Editing a nanobody against a CopG-domain protein

How can a nanobody cover a largely helical surface where exposed hydrophobic side chains lie between acids and bases? Burying the oily groups is generally rewarded, while burying a charge without a partner is costly. The surface here belongs to a ribbon-helix-helix CopG domain-containing protein from Rhodobacterales. All structures and outcomes below come from a structural model, so they are plausible predictions that no experiment has checked.

Target sequence: MSDYVPTSVSIPRDLADELAEIAEKIDEPLAVIYRQIVRVGIARGWDAKRLGLDNSRESGERRIVRVALSEGMKGEADALAEDHAFGRWFKEVAKQVVALHHWGDRGVWSLLQ

Starting nanobody: EVQLVESGGGLVQTGDSLRLSCAASGSLSSFQLVAWFRQAPGKQRELVARVNLPGETKYADFAKVRFTISRDTAKQTVYLQMSSLRPEDTAVYYCAVPRLSKEYWGQGTQVTVSS

The two are predicted to dock like this:
């Protein structure tokens, strides 16, 4: 039995809009899309170094989204984020998943259940 | 805005190697995925290979053995190393990046492989 706890993250508005559009097109709730993004990042071992995480700020409009994860998933994501905030890790993982989705790797959604 | 410039194409003989380069304006470390496509006359553009920011690669079946994609973030360049070239590899080769729901494409570089 997993209890999901939301974490608020700030991401670029265009990324948030794209994730919502993907969720609609594949007929999945947005919360499920967010969890799947985290699952992909964990499963592929995308750590801070591989993602090139830094503390720079991106320009442009931002949006607060709620990413609801089990304690275990959050712990694994935090370990991959290393010294960076979960939100910075999540944003970069989401950008990777969106890029893969658009260029034909729809298998990024294969873990949805 | 992103501009992509391919180079390294040319006329070669069957069995030769070529290395194509894709230089980008802006940092390639900020682009989540970079791909090479090719288009032979009268055919649809097809994926050759792609590499993402974490370094994961994917190749078309025809490319899996003979081609290697790599990136050099220090030089903001992505390479396609092609070996054992065949006449059927003759095509215009394009590098491309997705940026969210928008694609950016280079002008292409011609590769011609003679018998």
């Amino acid at each position: 039995m997993s209890d999901y706890v939301p974490t608020s993250v700030s991401i670029p508005r265009d990324l948030a809009d794209e994730l919502a559009e993907i969720a609609e097109k594949i007929d999945e709730p947005l919360a499920v899309i967010y969890r799947q993004i985290v699952r992909v990042g964990i499963a592929r071992g995308w750590d801070a170094k591989r993602l090139g995480l830094d503390n720079s700020r991106e320009s442009g409009e931002r949006r607060i989204v709620r990413v609801a994860l089990s304690e275990g998933m959050k712990g694994e994501a935090d370990a991959l984020a290393e010294d960076h905030a979960f939100g910075r890790w999540f944003k970069e993982v989401a950008k990777q998943v969106v890029a893969l989705h658009h260029w034909g790797d729809r298998g990024v959604w294969s873990l949805l259940q | 805005e992103v501009q992509l410039v391919e180079s390294g194409g040319g006329l070669v003989q069957t069995g030769d190697s070529l290395r194509l380069s894709c230089a980008a304006s802006g940092s390639l470390s900020s682009f989540q995925l970079v791909a090479w496509f090719r288009q032979a006359p009268g055919k649809q553009r097809e994926l050759v290979a792609r590499v993402n920011l974490p370094g994961e690669t994917k190749y078309a079946d025809f490319a899996k053995v003979r081609f290697t994609i790599s990136r050099d973030t220090a030089k903001q360049t992505v390479y396609l190393q092609m070996s054992s070239l065949r006449p059927e590899d003759t095509a215009v080769y394009y590098c491309a990046v997705p940026r969210l729901s928008k694609e950016y494409w280079g002008q292409g570089t011609q590769v011609t492989v003679s018998s």

Residues are numbered sequentially along each chain, with no antibody numbering scheme. Edited residues always belong to the nanobody, and the residues they contact belong to the target. Each variant is made from, and compared with, the best design so far, called the parent.

Problem: Gln32 in CDR1 lies against target Lys95 and Gln96, hydrogen-bonding to the latter through its backbone, and Leu100 in CDR3 touches target Asp14. What does Gln32→Glu/Leu100→Ile do?

Solution: Predicted affinity falls sharply, and the parent stays. The model cannot place the variant reliably, so no contacts explain the loss, and either edit could be responsible.

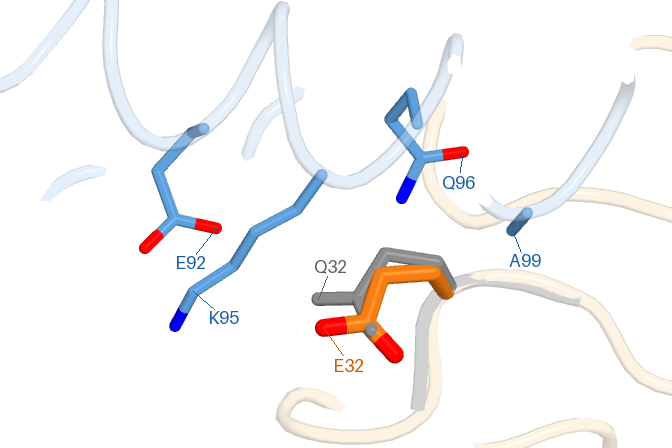
Gln32→Glu near target Glu92, Lys95, Gln96 and Ala99, with the old side chain gray, the new one orange and target residues blue. These views use one predicted model apiece and draw its polar contacts as dashes; the text follows the consensus of the predictions, so the two can differ.

Problem: Leu53 in CDR2 grazes target Arg50, Leu51 and Gln96, while Ala96 in CDR3 rests on target Trp103. How does Leu53→Gln/Ala96→Ile fare?

Solution: It is far less likely to bind, by the model, and is set aside. No dependable pose emerges. Isoleucine may be too bulky for the space alanine fills beside the tryptophan.

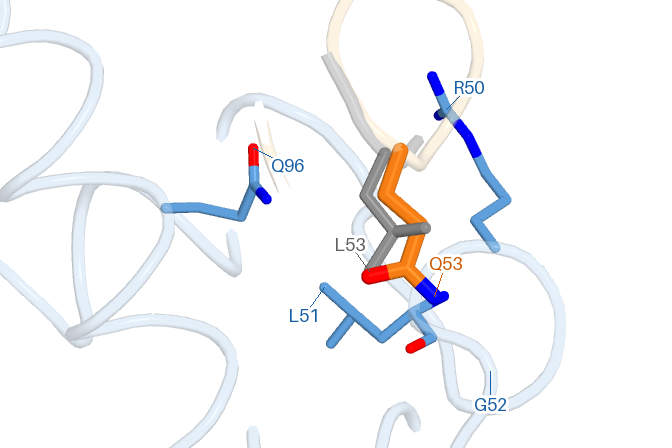
Leu53→Gln, laid onto the parent's pose, near target Arg50, Leu51 and Gln96.

Problem: In CDR2, Pro54 sits against target Trp46, Arg50 and Gln96, with a backbone hydrogen bond to that arginine. Glu56 forms salt bridges with target Arg44 and Arg50, and both touches and hydrogen-bonds to Trp46. What follows from Pro54→Arg/Glu56→Arg?

Solution: The pair is computed to be highly unfavorable and is dropped. The pose is uncertain, but repulsion is a reasonable guess, since an acid is lost and new positive charges face the target's arginines.

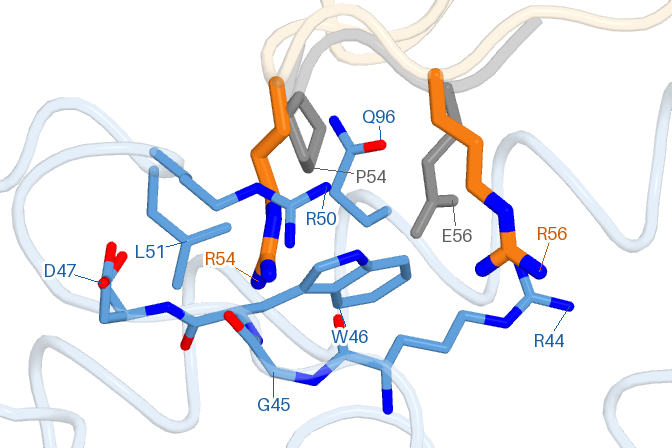
Pro54→Arg/Glu56→Arg, laid onto the parent's pose, near target Arg44, Trp46 and Arg50.

Problem: Leu100 touches target Asp14, and Glu103 in CDR3 leans on target Trp103. What happens when Leu100→Val/Glu103→Asp shortens both?

Solution: This is expected to reduce affinity greatly, so the parent stands. The model finds no convincing complex. Although the edits preserve chemical character, the shorter side chains may not reach their partners.

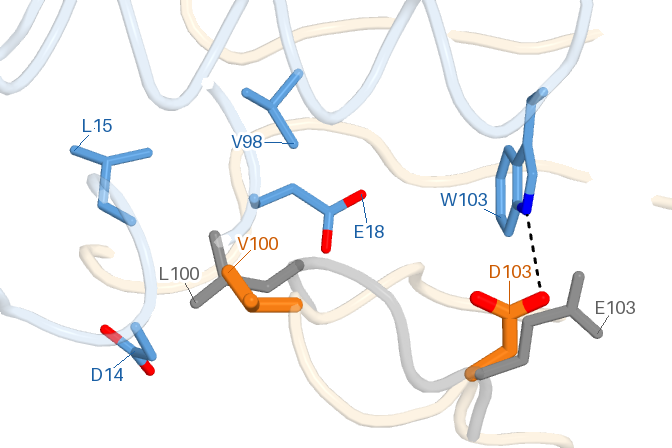
Leu100→Val/Glu103→Asp near target Asp14, Leu15 and Trp103.

Problem: Pro54 nestles among target Trp46, Arg50 and Gln96, and Pro98 in CDR3 lies on target Trp103. What is the effect of Pro54→Arg/Pro98→Val?

Solution: Predicted affinity drops steeply, and neither edit is kept. No trustworthy pose is available. Arginine at 54 may be repelled even with Glu56 present, though valine could also fit poorly against the tryptophan.

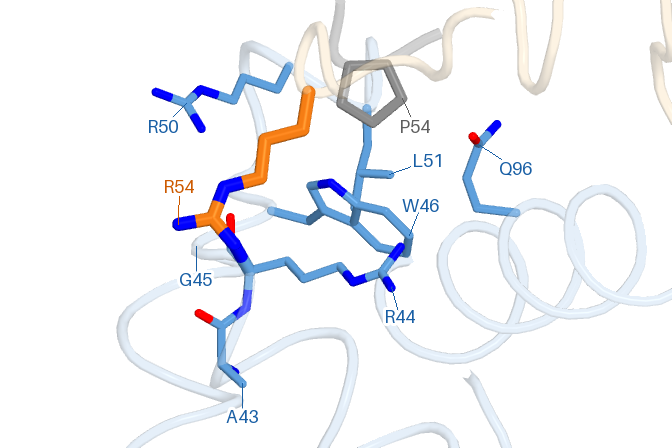
Pro54→Arg near target Arg44, Trp46, Arg50 and Gln96.

Problem: Gln32 meets target Lys95 and Gln96, and Glu56 bridges target Arg44 and Arg50 beside Trp46. How does Gln32→His/Glu56→Tyr compare?

Solution: By the model, it is much less likely to bind, and the parent remains. Its placement is unresolved. Tyrosine can hydrogen-bond but cannot supply glutamate's charge, which may account for the loss.

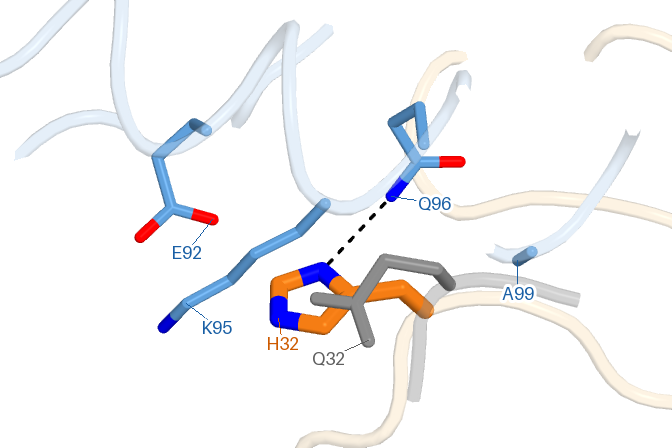
Gln32→His near target Glu92, Lys95, Gln96 and Ala99.

Problem: Leu53 only brushes target Arg50, Leu51 and Gln96, and Glu103 contacts target Trp103. What comes of Leu53→Tyr/Glu103→Tyr?

Solution: These edits are computed to be strongly unfavorable and are discarded. Either ring might crowd the interface, but without a reliable pose the cause stays open.

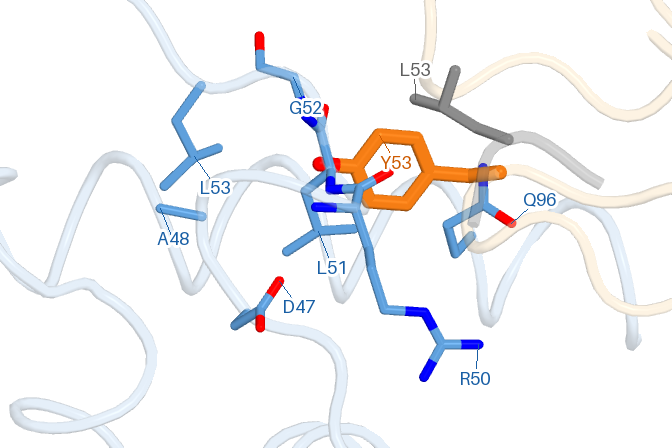
Leu53→Tyr, laid onto the parent's pose, near target Arg50, Leu51 and Gln96.

Problem: Leu33 in CDR1 rests on target Ala99, Leu100 and Trp103, while Ser101 in CDR3 skims target Glu18 and His102. What does Leu33→Met/Ser101→Asn do?

Solution: Predicted affinity rises, and this variant becomes the parent. Met33 keeps leucine's partners, and Asn101 now presses against target Glu18. Flexible methionine may settle better on the hydrophobic patch, or the longer asparagine may help, but their shares cannot be separated.

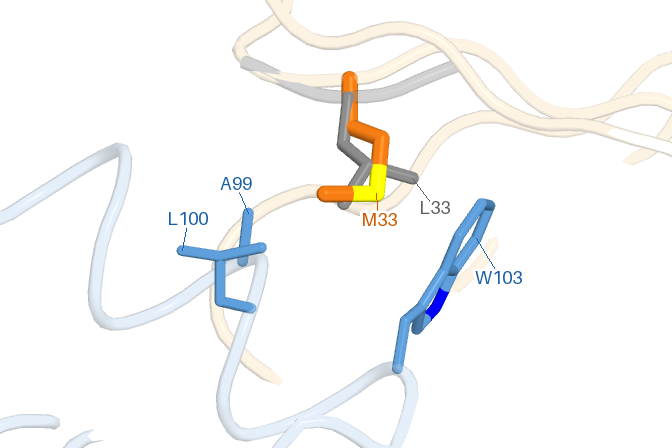
Leu33→Met near target Ala99, Leu100 and Trp103.

Problem: In this parent, the nanobody's Arg50 in CDR2 hydrogen-bonds to the backbone of target Trp103, and its Leu100 touches target Asp14 and Leu15. How does Arg50→Gly/Leu100→Tyr fare?

Solution: It is expected to reduce affinity severely and is not retained. Gly50 hardly reaches the tryptophan, whose backbone bonds to the nanobody's Lys58 instead. Tyr100 adds target Lys95, but the nanobody's Ala96 and Glu103 leave target Trp103, and Asn101 leaves Glu18. Together the edits seem to unseat CDR3.

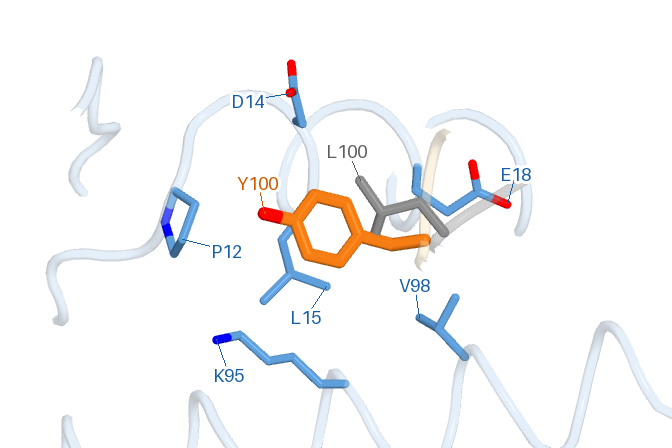
Leu100→Tyr near target Asp14, Leu15, Glu18 and Lys95.

Problem: Pro98 lies on target Trp103, while Lys102 in CDR3 has no lasting target contact. What follows from Pro98→Ala/Lys102→Arg?

Solution: The pair is computed to be favorable, and both edits carry forward. Ala98 still meets the tryptophan, and Arg102 has no steady partner. Elsewhere, Gln32 gains target Ala99, the nanobody's Leu100 gains Val98, and Asn101 hydrogen-bonds to Glu18, although Leu53 loses Leu51. Replacing rigid proline with a small residue may let the loop settle, but an effect of arginine cannot be excluded.

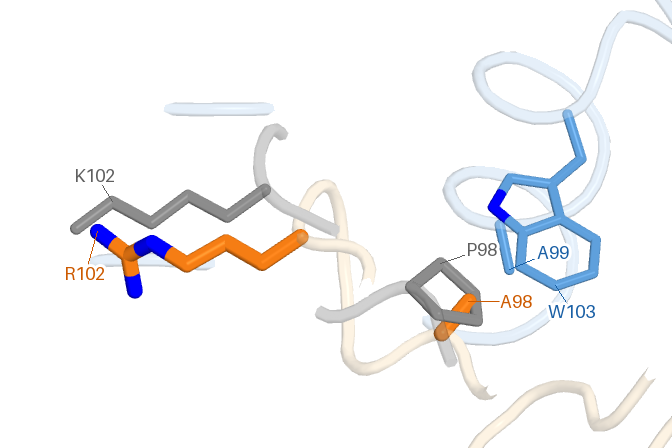
Pro98→Ala/Lys102→Arg, with target Ala99 and Trp103.

Problem: Glu56 pairs with target Arg44 and Arg50 and bonds to Trp46, and the nanobody's Leu100 now covers target Asp14, Leu15 and Val98. What is the effect of Glu56→Gln/Leu100→Tyr?

Solution: A large fall in predicted affinity leaves the parent in place. Gln56 hydrogen-bonds to target Arg44 and still touches Trp46, but the salt bridges and the bond to Trp46 disappear. Tyr100 adds target Lys95. Since glutamine nearly matches glutamate in shape, the missing charge is a likely cause, though tyrosine may contribute.

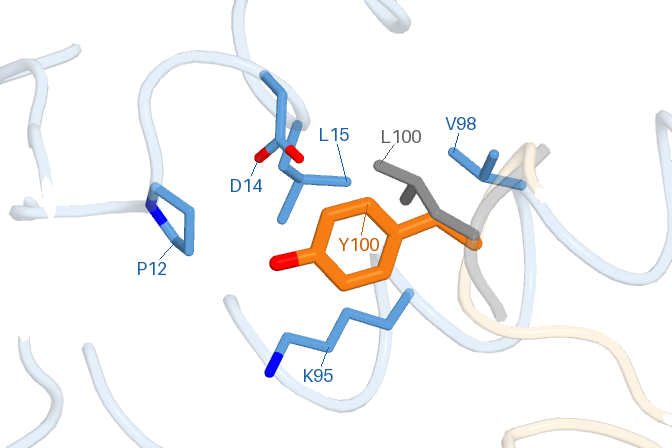
Leu100→Tyr near target Asp14, Leu15, Lys95 and Val98.

Problem: Met33 lies across target Ala99, Leu100 and Trp103, and Glu56 engages target Arg44, Trp46 and Arg50. What happens with Met33→Gly/Glu56→Gln?

Solution: The model rates this variant far less likely to bind, and it is dropped. It has no well-defined pose, plausibly because hydrophobic packing and charge pairing are removed together.

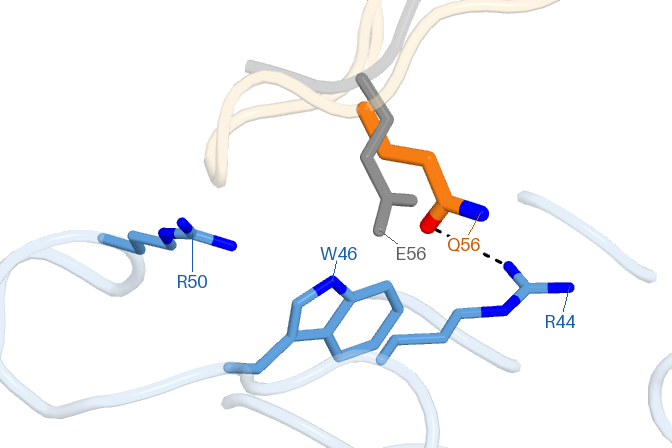
Glu56→Gln near target Arg44, Trp46 and Arg50.

Problem: Asn101 hydrogen-bonds to target Glu18 and touches His102, while Glu103 leans on target Trp103. How does Asn101→Ser/Glu103→Met compare?

Solution: It is expected to enhance affinity and becomes the new parent. The restored Ser101 bonds to target Glu18 through both side chain and backbone, and the nanobody's Leu100 now reaches Glu18 too. Met103 stays on the tryptophan, where a flexible, nonpolar chain probably suits better than an acid, though neither edit is tested alone. The gain comes despite lost contacts between Met33 and target Leu100, the nanobody's Ala35 and target Trp103, and the nanobody's Arg50 and target Asp105.

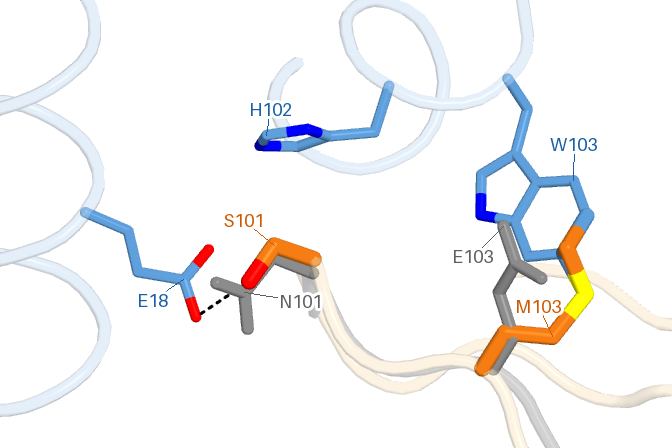
Asn101→Ser/Glu103→Met near target Glu18, His102 and Trp103.

Problem: Asn52 in CDR2 lightly touches target Trp46 and Gln96, and the nanobody's Leu100 sits among target Asp14, Leu15, Glu18, Lys95 and Val98. What does Asn52→Phe/Leu100→Phe do?

Solution: Predicted affinity falls a long way, so the parent is kept. Phe52 lies on target Ala99, Leu100, Trp103 and Gly104. Phe100 loses Lys95 but makes a backbone hydrogen bond to Trp103, and the nanobody's Arg99 pairs with target Asp14. However, Glu56 parts from target Trp46 and Arg50. The rings appear to shift the nanobody, buying new contacts at the cost of more valuable ones.

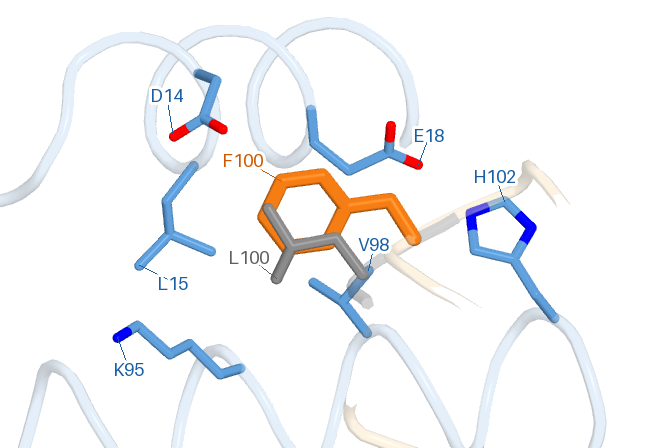
Leu100→Phe near target Asp14, Leu15, Glu18, Lys95 and Val98.

Problem: Glu56 holds target Arg44, Trp46 and Arg50, and the nanobody's Leu100 occupies the patch around target Leu15 and Val98. What comes of Glu56→Trp/Leu100→His?

Solution: The combination is computed to be very unfavorable and is rejected. The model settles on no clear arrangement. Tryptophan cannot form salt bridges, and polar histidine may be a poor substitute for leucine.

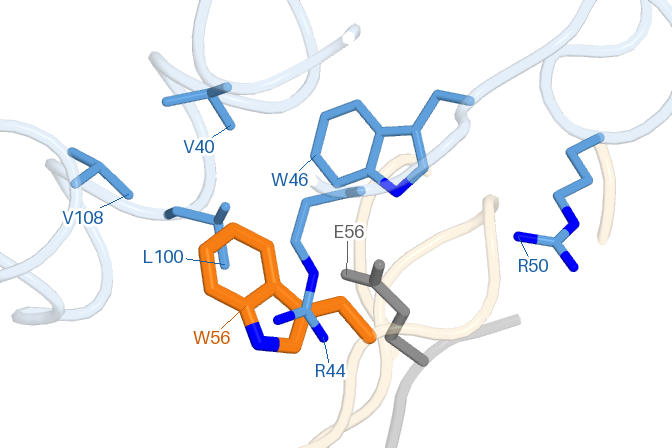
Glu56→Trp near target Arg44, Trp46 and Arg50.

Problem: Lys58 in CDR2 has no persistent target contact, while Ser101 hydrogen-bonds to target Glu18 and touches His102. How does Lys58→Thr/Ser101→Pro fare?

Solution: It is expected to reduce affinity, and the parent stays. Thr58 has no steady partner, Pro101 merely grazes target Trp103, and the nanobody's Leu100 loses target Asp14, Leu15 and Glu18. Contacts regained by the nanobody's Gln32, Met33 and Arg50 do not compensate. Proline has neither a backbone NH nor a hydroxyl to offer Glu18, which probably releases this part of the loop.

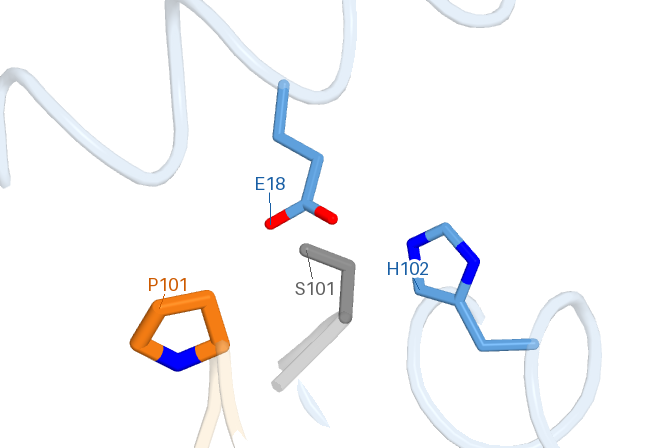
Ser101→Pro near target Glu18 and His102.

Problem: The nanobody's Arg50 now only brushes target Leu100, Trp103 and Asp105, while Pro54 fits against target Trp46, Arg50 and Gln96. What follows from Arg50→Lys/Pro54→Arg?

Solution: Binding is far less likely, by the model, and both edits are abandoned. As with the earlier variants carrying arginine at 54, no credible pose appears, which points to a long cation being unwelcome there.

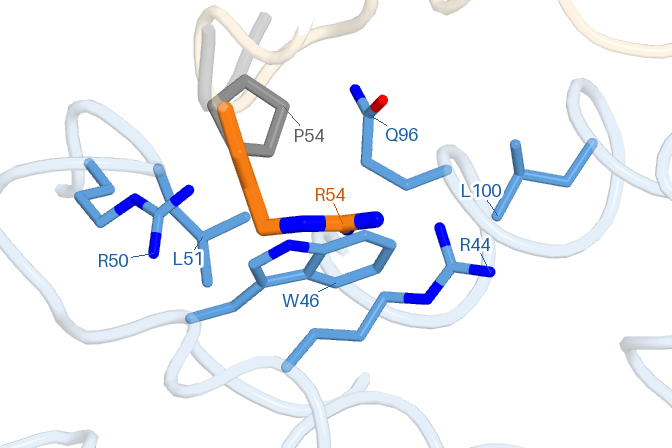
Pro54→Arg, laid onto the parent's pose, near target Arg44, Trp46, Arg50 and Gln96.

Problem: The nanobody's Arg50 sits loosely by target Trp103 and Asp105, and its Leu100 contacts target Asp14, Leu15, Glu18, Lys95 and Val98. What is the effect of Arg50→Lys/Leu100→Phe?

Solution: Predicted affinity falls, and the parent is unchanged. Lys50 hydrogen-bonds to the backbone of target Trp103, and Phe100 keeps leucine's partners while adding a backbone bond to Trp103. Yet Ser101 loses its backbone bond to target Glu18, suggesting that the ring displaces its neighbor. The milder loss also implicates Pro54→Arg in the previous variant, which shares Lys50.

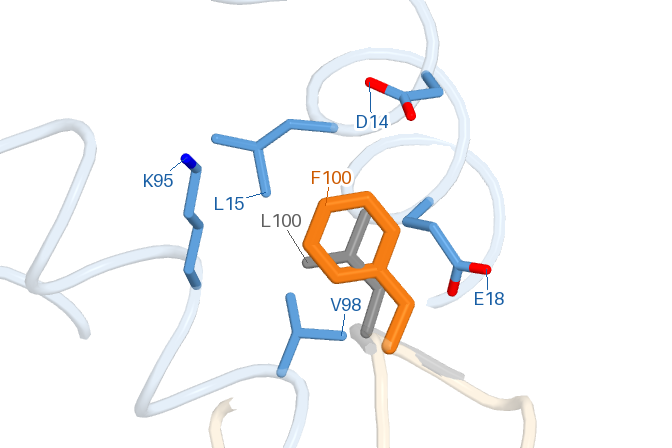
Leu100→Phe near target Asp14, Leu15, Glu18, Lys95 and Val98.

Problem: Gln32 rests on target Lys95, Gln96 and Ala99, and the nanobody's Leu100 spans target Asp14, Leu15, Glu18, Lys95 and Val98. What happens with Gln32→Pro/Leu100→Phe?

Solution: The variant is computed to be unfavorable and is not adopted. Pro32 keeps glutamine's partners, and the nanobody's Ala35, Arg50 and Leu53 gain packing. But Phe100 loses target Lys95, and Ser101 no longer hydrogen-bonds to Glu18. The ring may again be disturbing the serine, though proline's role is unresolved.

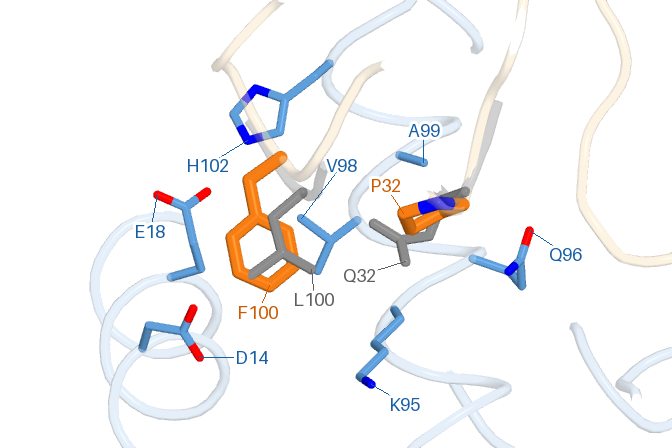
Gln32→Pro/Leu100→Phe near target Asp14, Glu18, Lys95, Gln96 and Val98.

The best design overall is the parent produced by Asn101→Ser/Glu103→Met. It differs from the start by Leu33→Met/Pro98→Ala/Lys102→Arg/Glu103→Met, with position 101 back at serine. By the model, it is far more likely to bind than the starting nanobody, and its interface is predicted with confidence.

Final nanobody: EVQLVESGGGLVQTGDSLRLSCAASGSLSSFQMVAWFRQAPGKQRELVARVNLPGETKYADFAKVRFTISRDTAKQTVYLQMSSLRPEDTAVYYCAVARLSRMYWGQGTQVTVSS

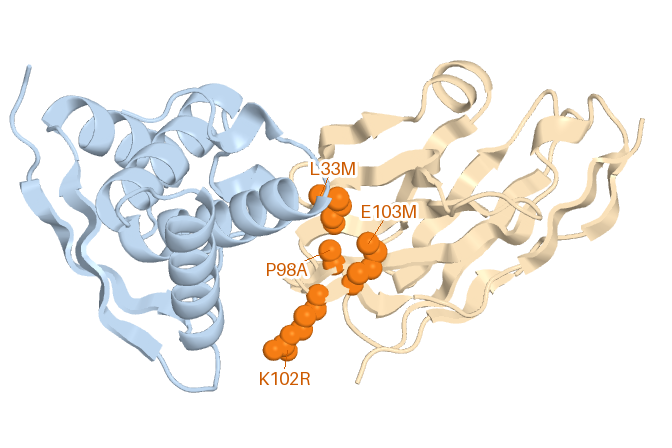
The whole final complex, with the target pale blue, the nanobody pale orange and side chains that differ from the start as orange spheres.

What does this target want from a binder? Because edits come in pairs, preferences at single positions are inferences. Around target Trp103, the predictions favor flexible or small nonpolar side chains: the nanobody's Met33, Ala98 and Met103. At target Arg44, Trp46 and Arg50, they favor the negative charge of Glu56 with compact Pro54 alongside. At the patch formed by target Asp14, Leu15, Glu18, Lys95 and Val98, they favor leucine at nanobody position 100, followed by a hydrogen-bond donor such as Ser101 for Glu18. Gln32 completes the interface along target Lys95, Gln96 and Ala99.

The predictions disfavor arginine at nanobody position 54, loss of the acid at 56, rings or β-branched residues at 100, and proline at 101. Added contacts do not appear to pay when they cost the pairing with the target's arginines or the hydrogen bonds to its Glu18.